# Antibody Fv against UPF0434 protein B9Z32_09640: a design review

The target is UPF0434 protein B9Z32_09640 from Pseudomonadota; the sequence below may be one domain of it. The binder is an antibody Fv, a heavy-chain and a light-chain variable domain. Every structure and every outcome here is computed, and nothing was measured in a laboratory. Whether any of these designs really binds is unknown.

Target sequence: MDTKLLELLVCPVTKGPLDVQRDLQEIWSRSARLAYPIRNGIPILLENEARTLSDEELEQLKPRTPLV

Starting design, heavy-chain then light-chain: VH: QVQLVQSGAEVKKPGSSVKVSCKASGGSISTFKLSWVRQAPGQGLEWMGWIYPLIDMTNYAQKFQGRVIITADESSNTAYMELNSLKSEDTAVYYCAKNTNLIVTEENPDLQFALDIWGQGTMVTVSS VL: DIVLTQTPLSLPVSLGDQASISCRSSQSVVDFFGNTQLHWYLQKPGQSPKLLIYKVSNRESGVPDRFSGSGSGTDFTLKISRVEAEDLGVYFCSQAVENTRYTFGAGTKLELK

Structure prediction before any mutation:
């Protein structure tokens, strides 16, 4: 079924996974090194609106070990 | 296509609370913003608030702040609206309604915030 | 708060008439992205409201082309070129400009003379 689904949980730059930072109201992409803003309840997945993640923030996003 | 089915009519006494459910099918409530809108008999539409489970966010109309609690249970795909301290003026039909697409991307920069899918409504009557 | 004032509140018509409904906003309904978030709903008797027109002039899927929306600034209009019996009911304009609050006009009842 073809859908009108947006790429809600994938980075528009790298197509990698996204991590919702609810306390910061941001959506982080480790692969793009970007934090996308959420403004007034609207996720804004635009590269030119994003901030760059620091090295410390990237360390928080290290890939997790898959559960077996 | 998303469908919204609400719980049945309720009769309540002043000072009590009501909790109306809104079950989604054809899509997950975790992925869209869902509003509650009410309509007193013979009156217009009044927005009460919304929940957006993806980002764990709620927003309430100022008139209802402190009396309304909107929640979602993702495991049952059901949203709830609880209205406390009921008064006769709260007699109304209560609707849940889904927003259209709410995510800005380069492919979809033109957002519309209209309510495109509505539940059938739940009559709540508050009387002695 | 953005107030939407609809006129008229009651619009008696004969079938086949042209109908025109006005919605005036107390302030701009253009959002941060430049979208004019002014929408129209039809509530037929005994039914839930149904989205008719979004962002001033865009017809929702399945809406006949006898419905058209227009406007700019703070003045908006819904027109029905030839009223049919299925068009009877209450028409609401609404705004959804962000800061996350929605408001509705008081409604215009389209009814037979």

Residues are numbered sequentially along each chain as shown, not by an antibody numbering scheme.

## The site

The modelled site centers on a target loop running from R39 to L46. It begins with polar R39 and N40, then turns strongly nonpolar through I42, P43, I44, L45 and L46. A helix carrying L8 lies beside it.

In the starting design, heavy-chain CDR-H3 covers most of this loop. V104 pairs backbone to backbone with P43 and L45 while its side chain rests on I44 and L46; I103 reaches L8, P43 and L45; L111 and F113 sit against I42. From CDR-H2, Y52 meets P43, L54 meets L8, and I55 covers I38, G41 and P43. The light-chain contributes F33 against I44 and a hydrogen bond from E98 to N40.

## The L8 helix and the I42–P43 loop

The first candidate carries one heavy-chain mutation, L54S. In the parent, which here is the starting design, L54 in CDR-H2 lies against L8 of the target helix. The candidate scores below the parent, which stays in place. S54 has no reliably modelled position, so its contacts can't be read. The likely reason is that a small polar serine offers L8 less nonpolar surface than leucine.

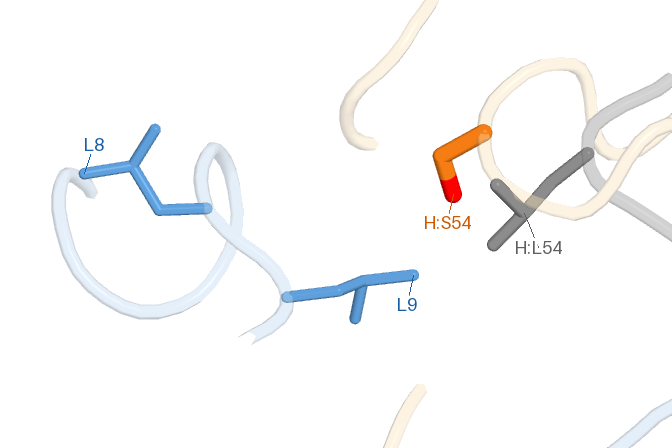
Heavy-chain L54S, with the old side chain in gray, the new one in orange, and target residues L8 and L9 in blue. Dashes in these pictures mark polar contacts in a single prediction; the description keeps to bonds found in a majority of the models.

The next candidate combines heavy-chain L102G and F113I with light-chain T100I. In the parent, L102 only grazes I42 and P43, F113 covers I42, and T100 in CDR-L3 just reaches N40. Together the three are predicted to be harmless: the candidate scores level with the parent and is not carried forward. G102 keeps the same slight contacts, I113 touches I42 less, and I100 now rests on N40. A weaker contact on one side and a fuller one on the other may offset each other.

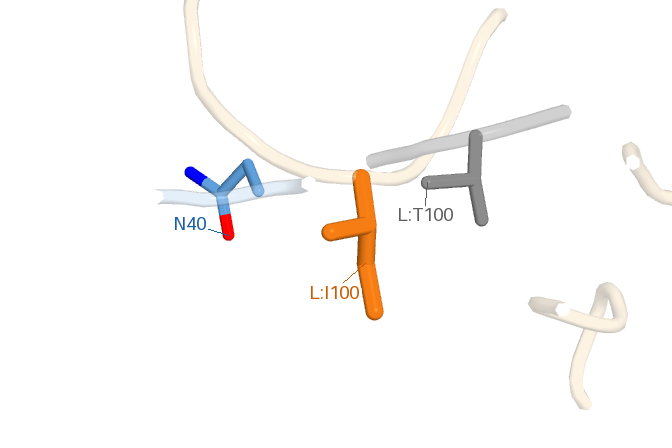
Light-chain T100I beside target residue N40.

Heavy-chain Y52R follows alone. Y52, in CDR-H2, places its aromatic ring against P43. This mutation is predicted to be strongly harmful, and the parent remains. R52 can't be placed with confidence. A charged side chain is probably a poor replacement for an aromatic one beside a nonpolar proline.

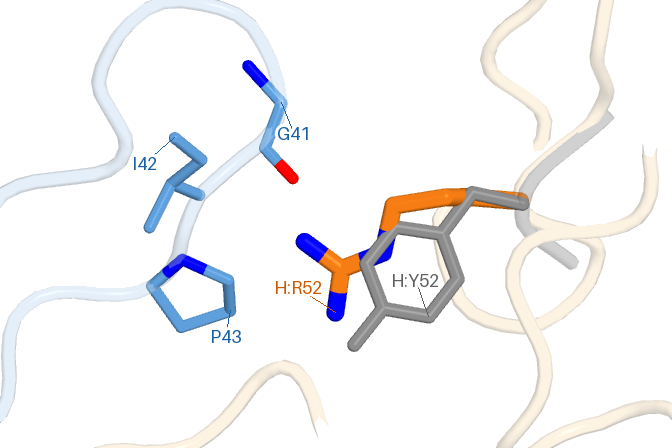
Heavy-chain Y52R near target residues G41, I42 and P43, with the variant laid onto the earlier design's pose.

## CDR-H1 and the R22 edge

Heavy-chain I29L changes a CDR-H1 residue with no steady contact to the target. The candidate scores above the parent and replaces it. L29 still makes no steady contact itself, but the backbone of heavy-chain P53 now hydrogen-bonds to target R22. Any benefit from position 29 is therefore probably indirect, through the shape of the neighboring loops.

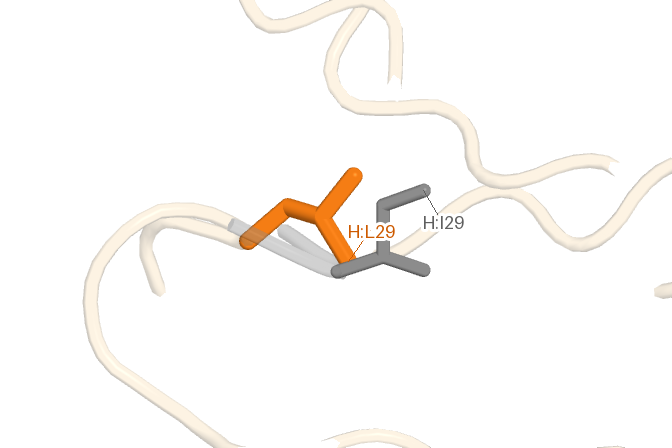
Heavy-chain I29L, where no target residue is close enough to be drawn.

On this new parent, a candidate brings three heavy-chain mutations: G27Q, T31E and V104I. G27 has no steady contact, T31 lightly meets L6, and V104 holds its central place, backbone-paired to P43 and L45 and resting on I44 and L46. The set scores far below the parent, which is kept. None of the three new side chains is placed reliably, so the contacts neither explain the drop nor show which mutation matters.

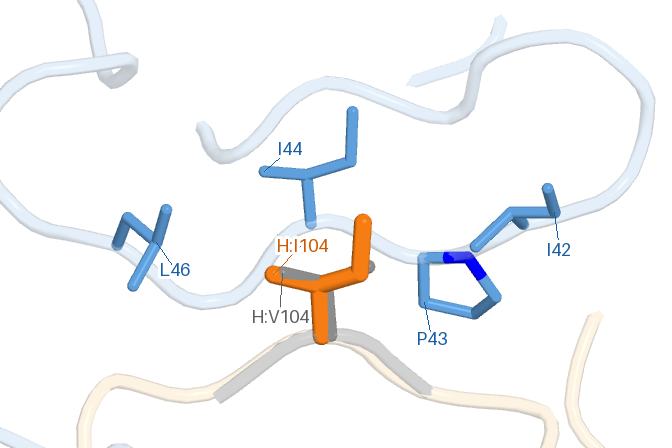
Heavy-chain V104I beside target residues I42, P43, I44 and L46.

Another heavy-chain trio joins P53Y, D56E and L111K. In the parent, the P53 backbone bonds to R22, D56 lies against R22, and L111 covers I42. The candidate scores below the parent and is dropped. The binder shifts on the target: Y53 and K111 have no steady contact, while the backbone of E56 now bonds to R22. W50 and Y52 move onto G41, and I55 onto P43. Putting a lysine where a leucine met I42 is a plausible part of the loss, though the three mutations can't be separated.

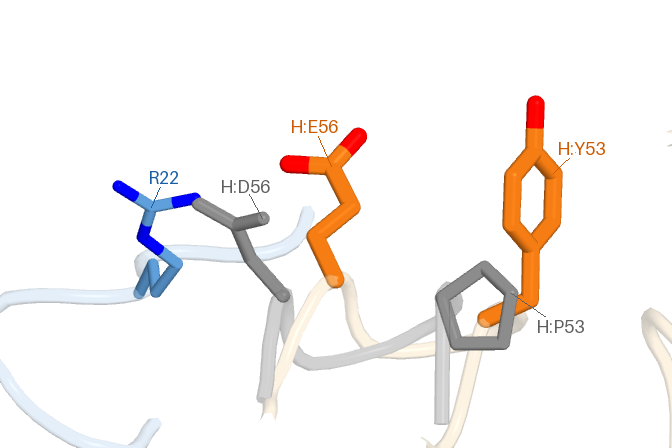
Heavy-chain P53Y and D56E near target residue R22.

Heavy-chain L29V returns to CDR-H1, where L29 itself has no steady contact. It is predicted to be harmful, and the parent stays. V29 also makes no steady contact, and the P53 backbone bond to R22 disappears. Valine is smaller than leucine, and may support the surrounding loops less well.

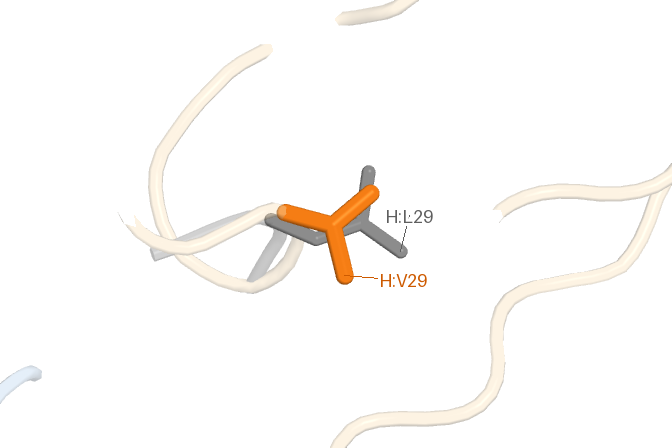
Heavy-chain L29V, with the old binder laid onto the new pose and no target residue close enough to be drawn.

## The N40 corner

The next candidate pairs heavy-chain N108I with light-chain E98H and N99T. N108, in CDR-H3, has no steady contact; E98 and N99, in CDR-L3, lightly meet N40, and N99 also reaches G41. The candidate scores far below the parent, which is retained. None of the new residues has a trustworthy position. The set can't be split into its parts, and the contacts leave the size of the drop unexplained.

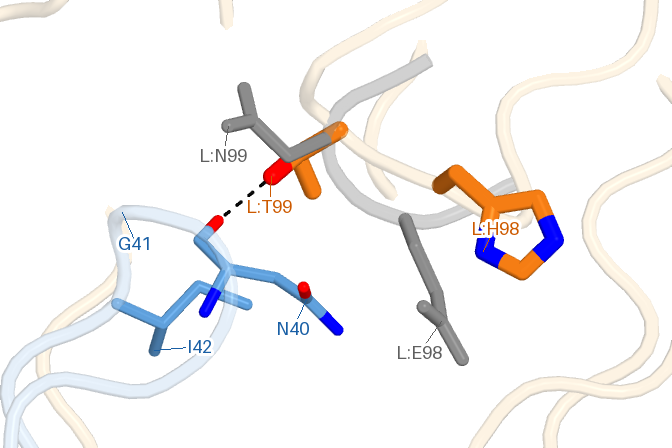
Light-chain E98H and N99T near target residues N40, G41 and I42.

Light-chain T100L alters the neighboring CDR-L3 position, where T100 has no steady contact in the current parent. It is predicted to be helpful, and the candidate becomes the new parent. L100 now covers I42, a likely gain because both side chains are nonpolar. The binder also shifts, bringing heavy-chain S30 and L54 onto L5 of the target helix, and heavy-chain E74 near D2, a pairing of like charges.

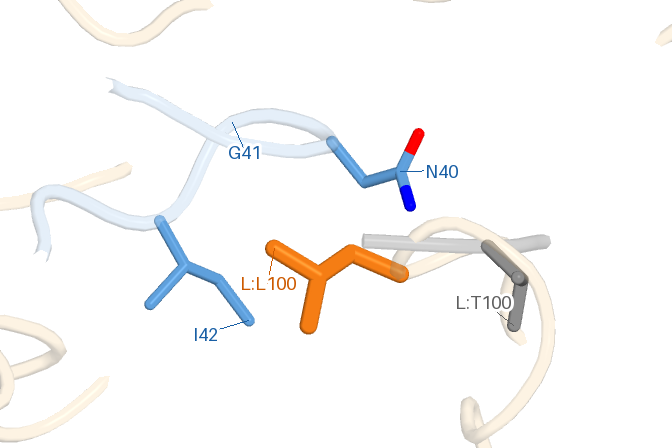
Light-chain T100L near target residues N40, G41 and I42, with the old binder laid onto the new pose.

## The heavy-chain loops beside the helix

Heavy-chain Q112I sits late in CDR-H3, between two residues that face I42, but Q112 has no steady target contact of its own. The candidate scores far below the parent, which stays. I112 makes no steady contact either. The binder shifts, S30 and L54 leave L5, and E74 moves away from D2. Those losses accompany the result but hardly account for its size.

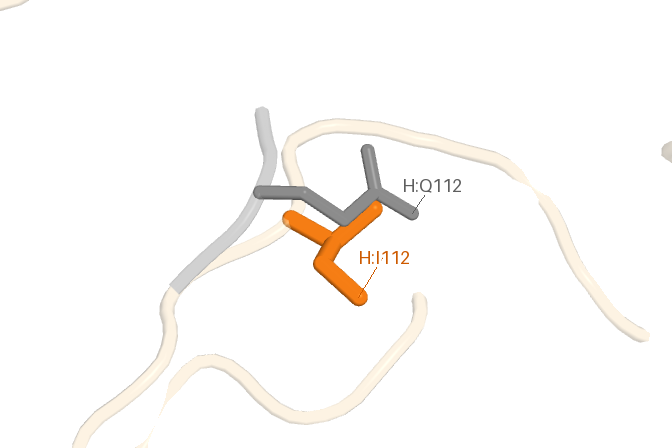
Heavy-chain Q112I, where no target residue is close enough to be drawn.

Three heavy-chain mutations come next: S30H, I55D and D56Q. In the parent, S30 lies on L5, I55 covers I38 and G41, and D56 lies against R22. Together they are predicted to be severely harmful, and the parent holds. No new side chain is confidently placed. Two of the changes look unfavorable on charge alone: D55 puts an acid where a nonpolar side chain met I38, and Q56 removes an acid beside the basic R22. Their separate shares are unknown.

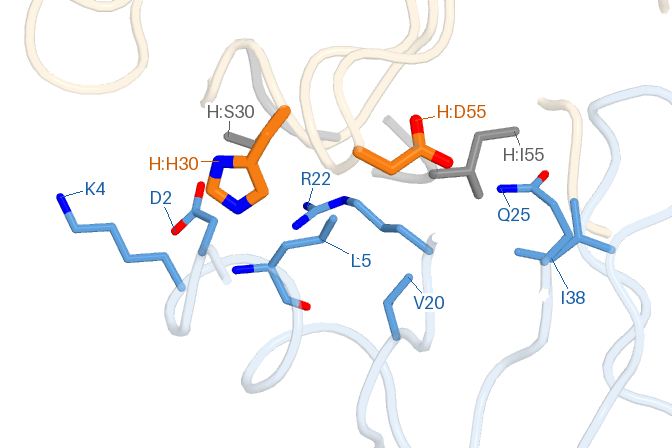
Heavy-chain S30H and I55D near target residues D2, K4, L5, V20, R22, Q25 and I38, with the variant laid onto the earlier design's pose.

## The light-chain side, N40 to I42

Light-chain L100F tests an aromatic residue where L100 covers I42. The candidate scores below the parent and is set aside. F100 still covers I42, while heavy-chain S30 loses L5 and E74 no longer sits near D2. The bulkier ring may simply fit less well here.

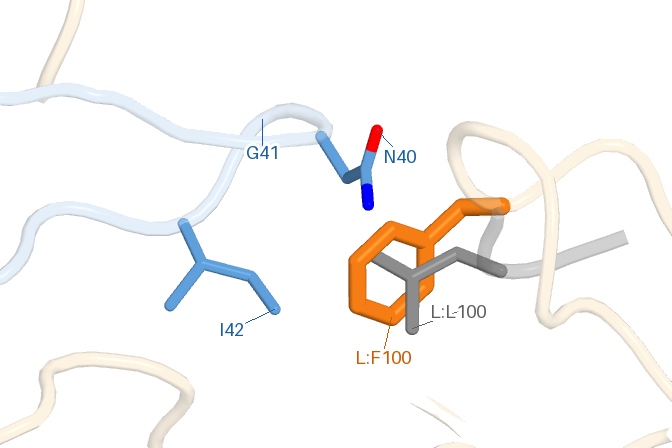
Light-chain L100F beside target residues N40, G41 and I42.

Light-chain F32Q lies in CDR-L1, where F32 has no steady target contact. The candidate scores level with the parent, so the parent is unchanged. Q32 hydrogen-bonds to the backbone of R39 and to N40, while heavy-chain S30 leaves L5. The new polar contacts suit this polar end of the loop, but their value may be offset elsewhere.

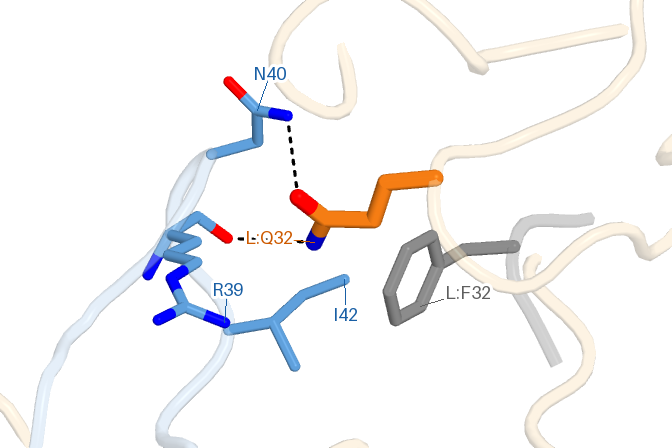
Light-chain F32Q near target residues R39, N40 and I42.

## CDR-H3 along P43 to L46

Heavy-chain L102T revisits a residue that only grazes I42 and P43. It is predicted to be harmful, leaving the parent in place. T102 keeps those slight contacts, but S30 and L54 lose L5, and E74 moves away from D2. Nothing at position 102 itself clearly explains the drop.

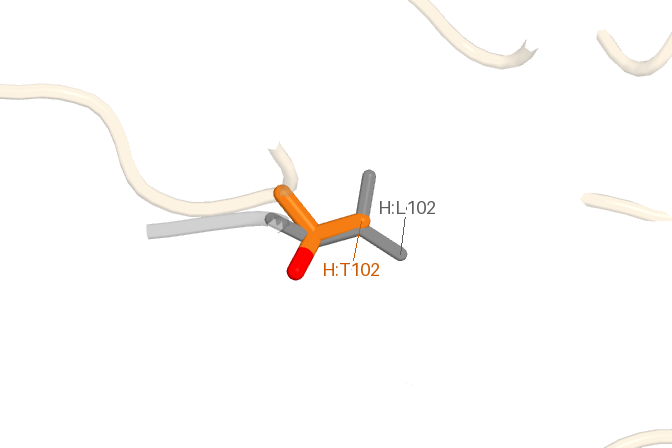
Heavy-chain L102T, where no target residue is close enough to be drawn.

Heavy-chain V104Q changes the side chain at the center of the loop contact, where V104 rests on I44 and L46 and its backbone pairs with P43 and L45. The candidate scores below the parent and goes no further. Q104 keeps all of those contacts, but the binder shifts: T31 moves onto L6 and light-chain F32 onto R39, while S30 and L54 leave L5 and E74 leaves D2. A polar side chain against I44 and L46 is probably less favorable than valine.

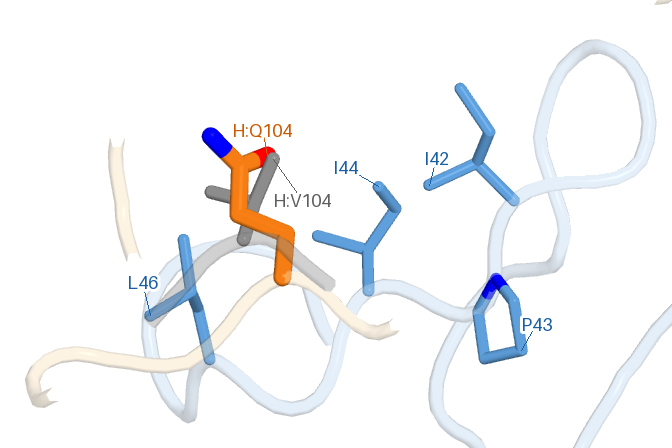
Heavy-chain V104Q beside target residues I42, P43, I44 and L46.

## Both ends of the site, R22 and R39–N40

One candidate joins heavy-chain T58E and F113Y with light-chain F32Q. In the parent, T58 in CDR-H2 and F32 have no steady contact, and F113 covers I42. The candidate scores above the parent and takes its place. E58 forms a salt bridge with R22, Y113 still covers I42, and Q32 bonds to the R39 backbone and to N40 while resting on both residues. The D56 backbone also bonds to R22, and F33 reaches I42; in exchange, L54 leaves L5, I55 leaves G41, and E74 leaves D2. Opposite charges at E58 and R22 are a likely contributor, but T58E and F113Y were never tested apart.

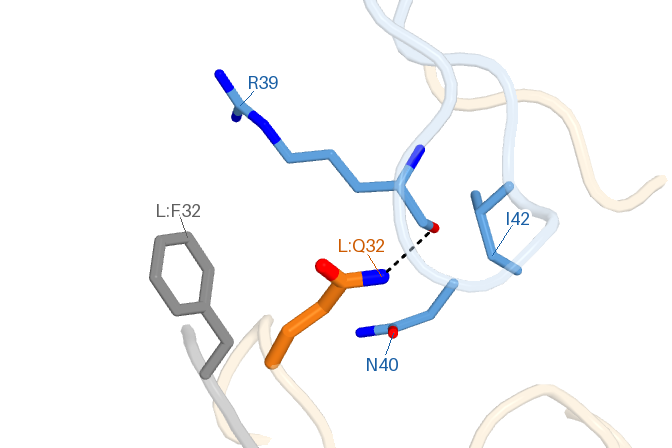
Light-chain F32Q, from the candidate that also carries heavy-chain T58E and F113Y, near target residues R39, N40 and I42.

A further candidate combines heavy-chain L54R, E58F and N108L. In the new parent, L54 lies on L9, E58 holds its salt bridge with R22, and N108 has no steady contact. The trio is predicted to be harmful, and the parent stands. R54 hydrogen-bonds to the backbone of L8 and rests on L8 and L9, F58 lies against R22, and L108 has no steady contact; light-chain Q32 also loses its packing on N40. Losing the opposite charge at position 58 is one plausible cause, but the mutations aren't separated.

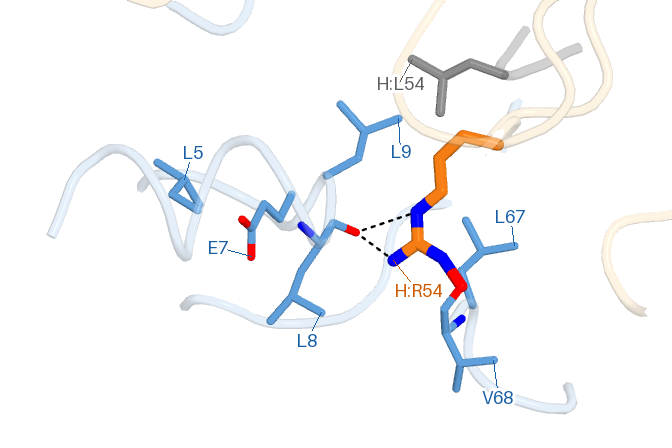
Heavy-chain L54R near target residues L5, E7, L8, L9, L67 and V68.

## The best design

The best design carries heavy-chain I29L, T58E and F113Y with light-chain F32Q and T100L. It scores far above the starting design, and its modelled interface is held with moderate confidence.

Final design, heavy-chain then light-chain: VH: QVQLVQSGAEVKKPGSSVKVSCKASGGSLSTFKLSWVRQAPGQGLEWMGWIYPLIDMENYAQKFQGRVIITADESSNTAYMELNSLKSEDTAVYYCAKNTNLIVTEENPDLQYALDIWGQGTMVTVSS VL: DIVLTQTPLSLPVSLGDQASISCRSSQSVVDQFGNTQLHWYLQKPGQSPKLLIYKVSNRESGVPDRFSGSGSGTDFTLKISRVEAEDLGVYFCSQAVENLRYTFGAGTKLELK

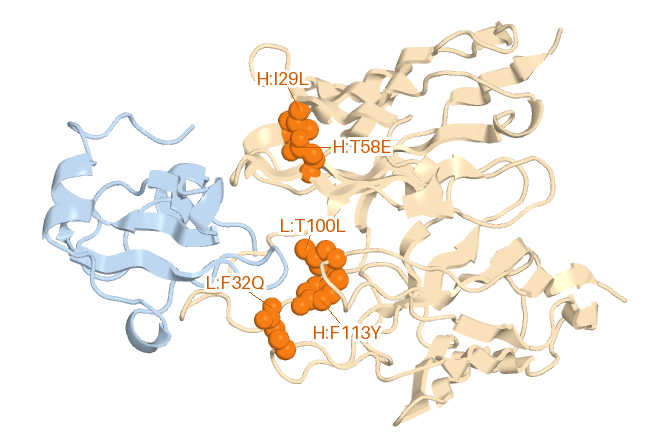
The whole final complex, with the target in pale blue, the binder in pale orange, and side chains that differ from the start as orange spheres.

## What this target wants from a binder

The predictions favor a nonpolar center with polar or charged residues at its edges. Heavy-chain V104 and I103 cover the P43–L46 stretch, and V104 is best left alone: glutamine there scores lower, and isoleucine appears only in a set that fails badly. Around I42, the model favors nonpolar or aromatic side chains: heavy-chain L111 and Y113, and light-chain F33 and L100. At light-chain 100, leucine outscores both threonine and phenylalanine.

On the heavy-chain CDR-H2 side, keep Y52 and avoid arginine there. Keep L54 facing the helix leucines, since serine scores lower; arginine also appears in a losing set, though not alone. Near R22, acids at heavy-chain 56 and 58 fit the charge, although no single mutation proves either. At R39 and N40, light-chain Q32 supplies hydrogen bonds, but on its own it brings no predicted gain.

Finally, treat residues without target contacts with care. Leucine is favored over isoleucine and valine at heavy-chain 29, and isoleucine at heavy-chain 112 is sharply unfavorable, for reasons the contacts don't reveal.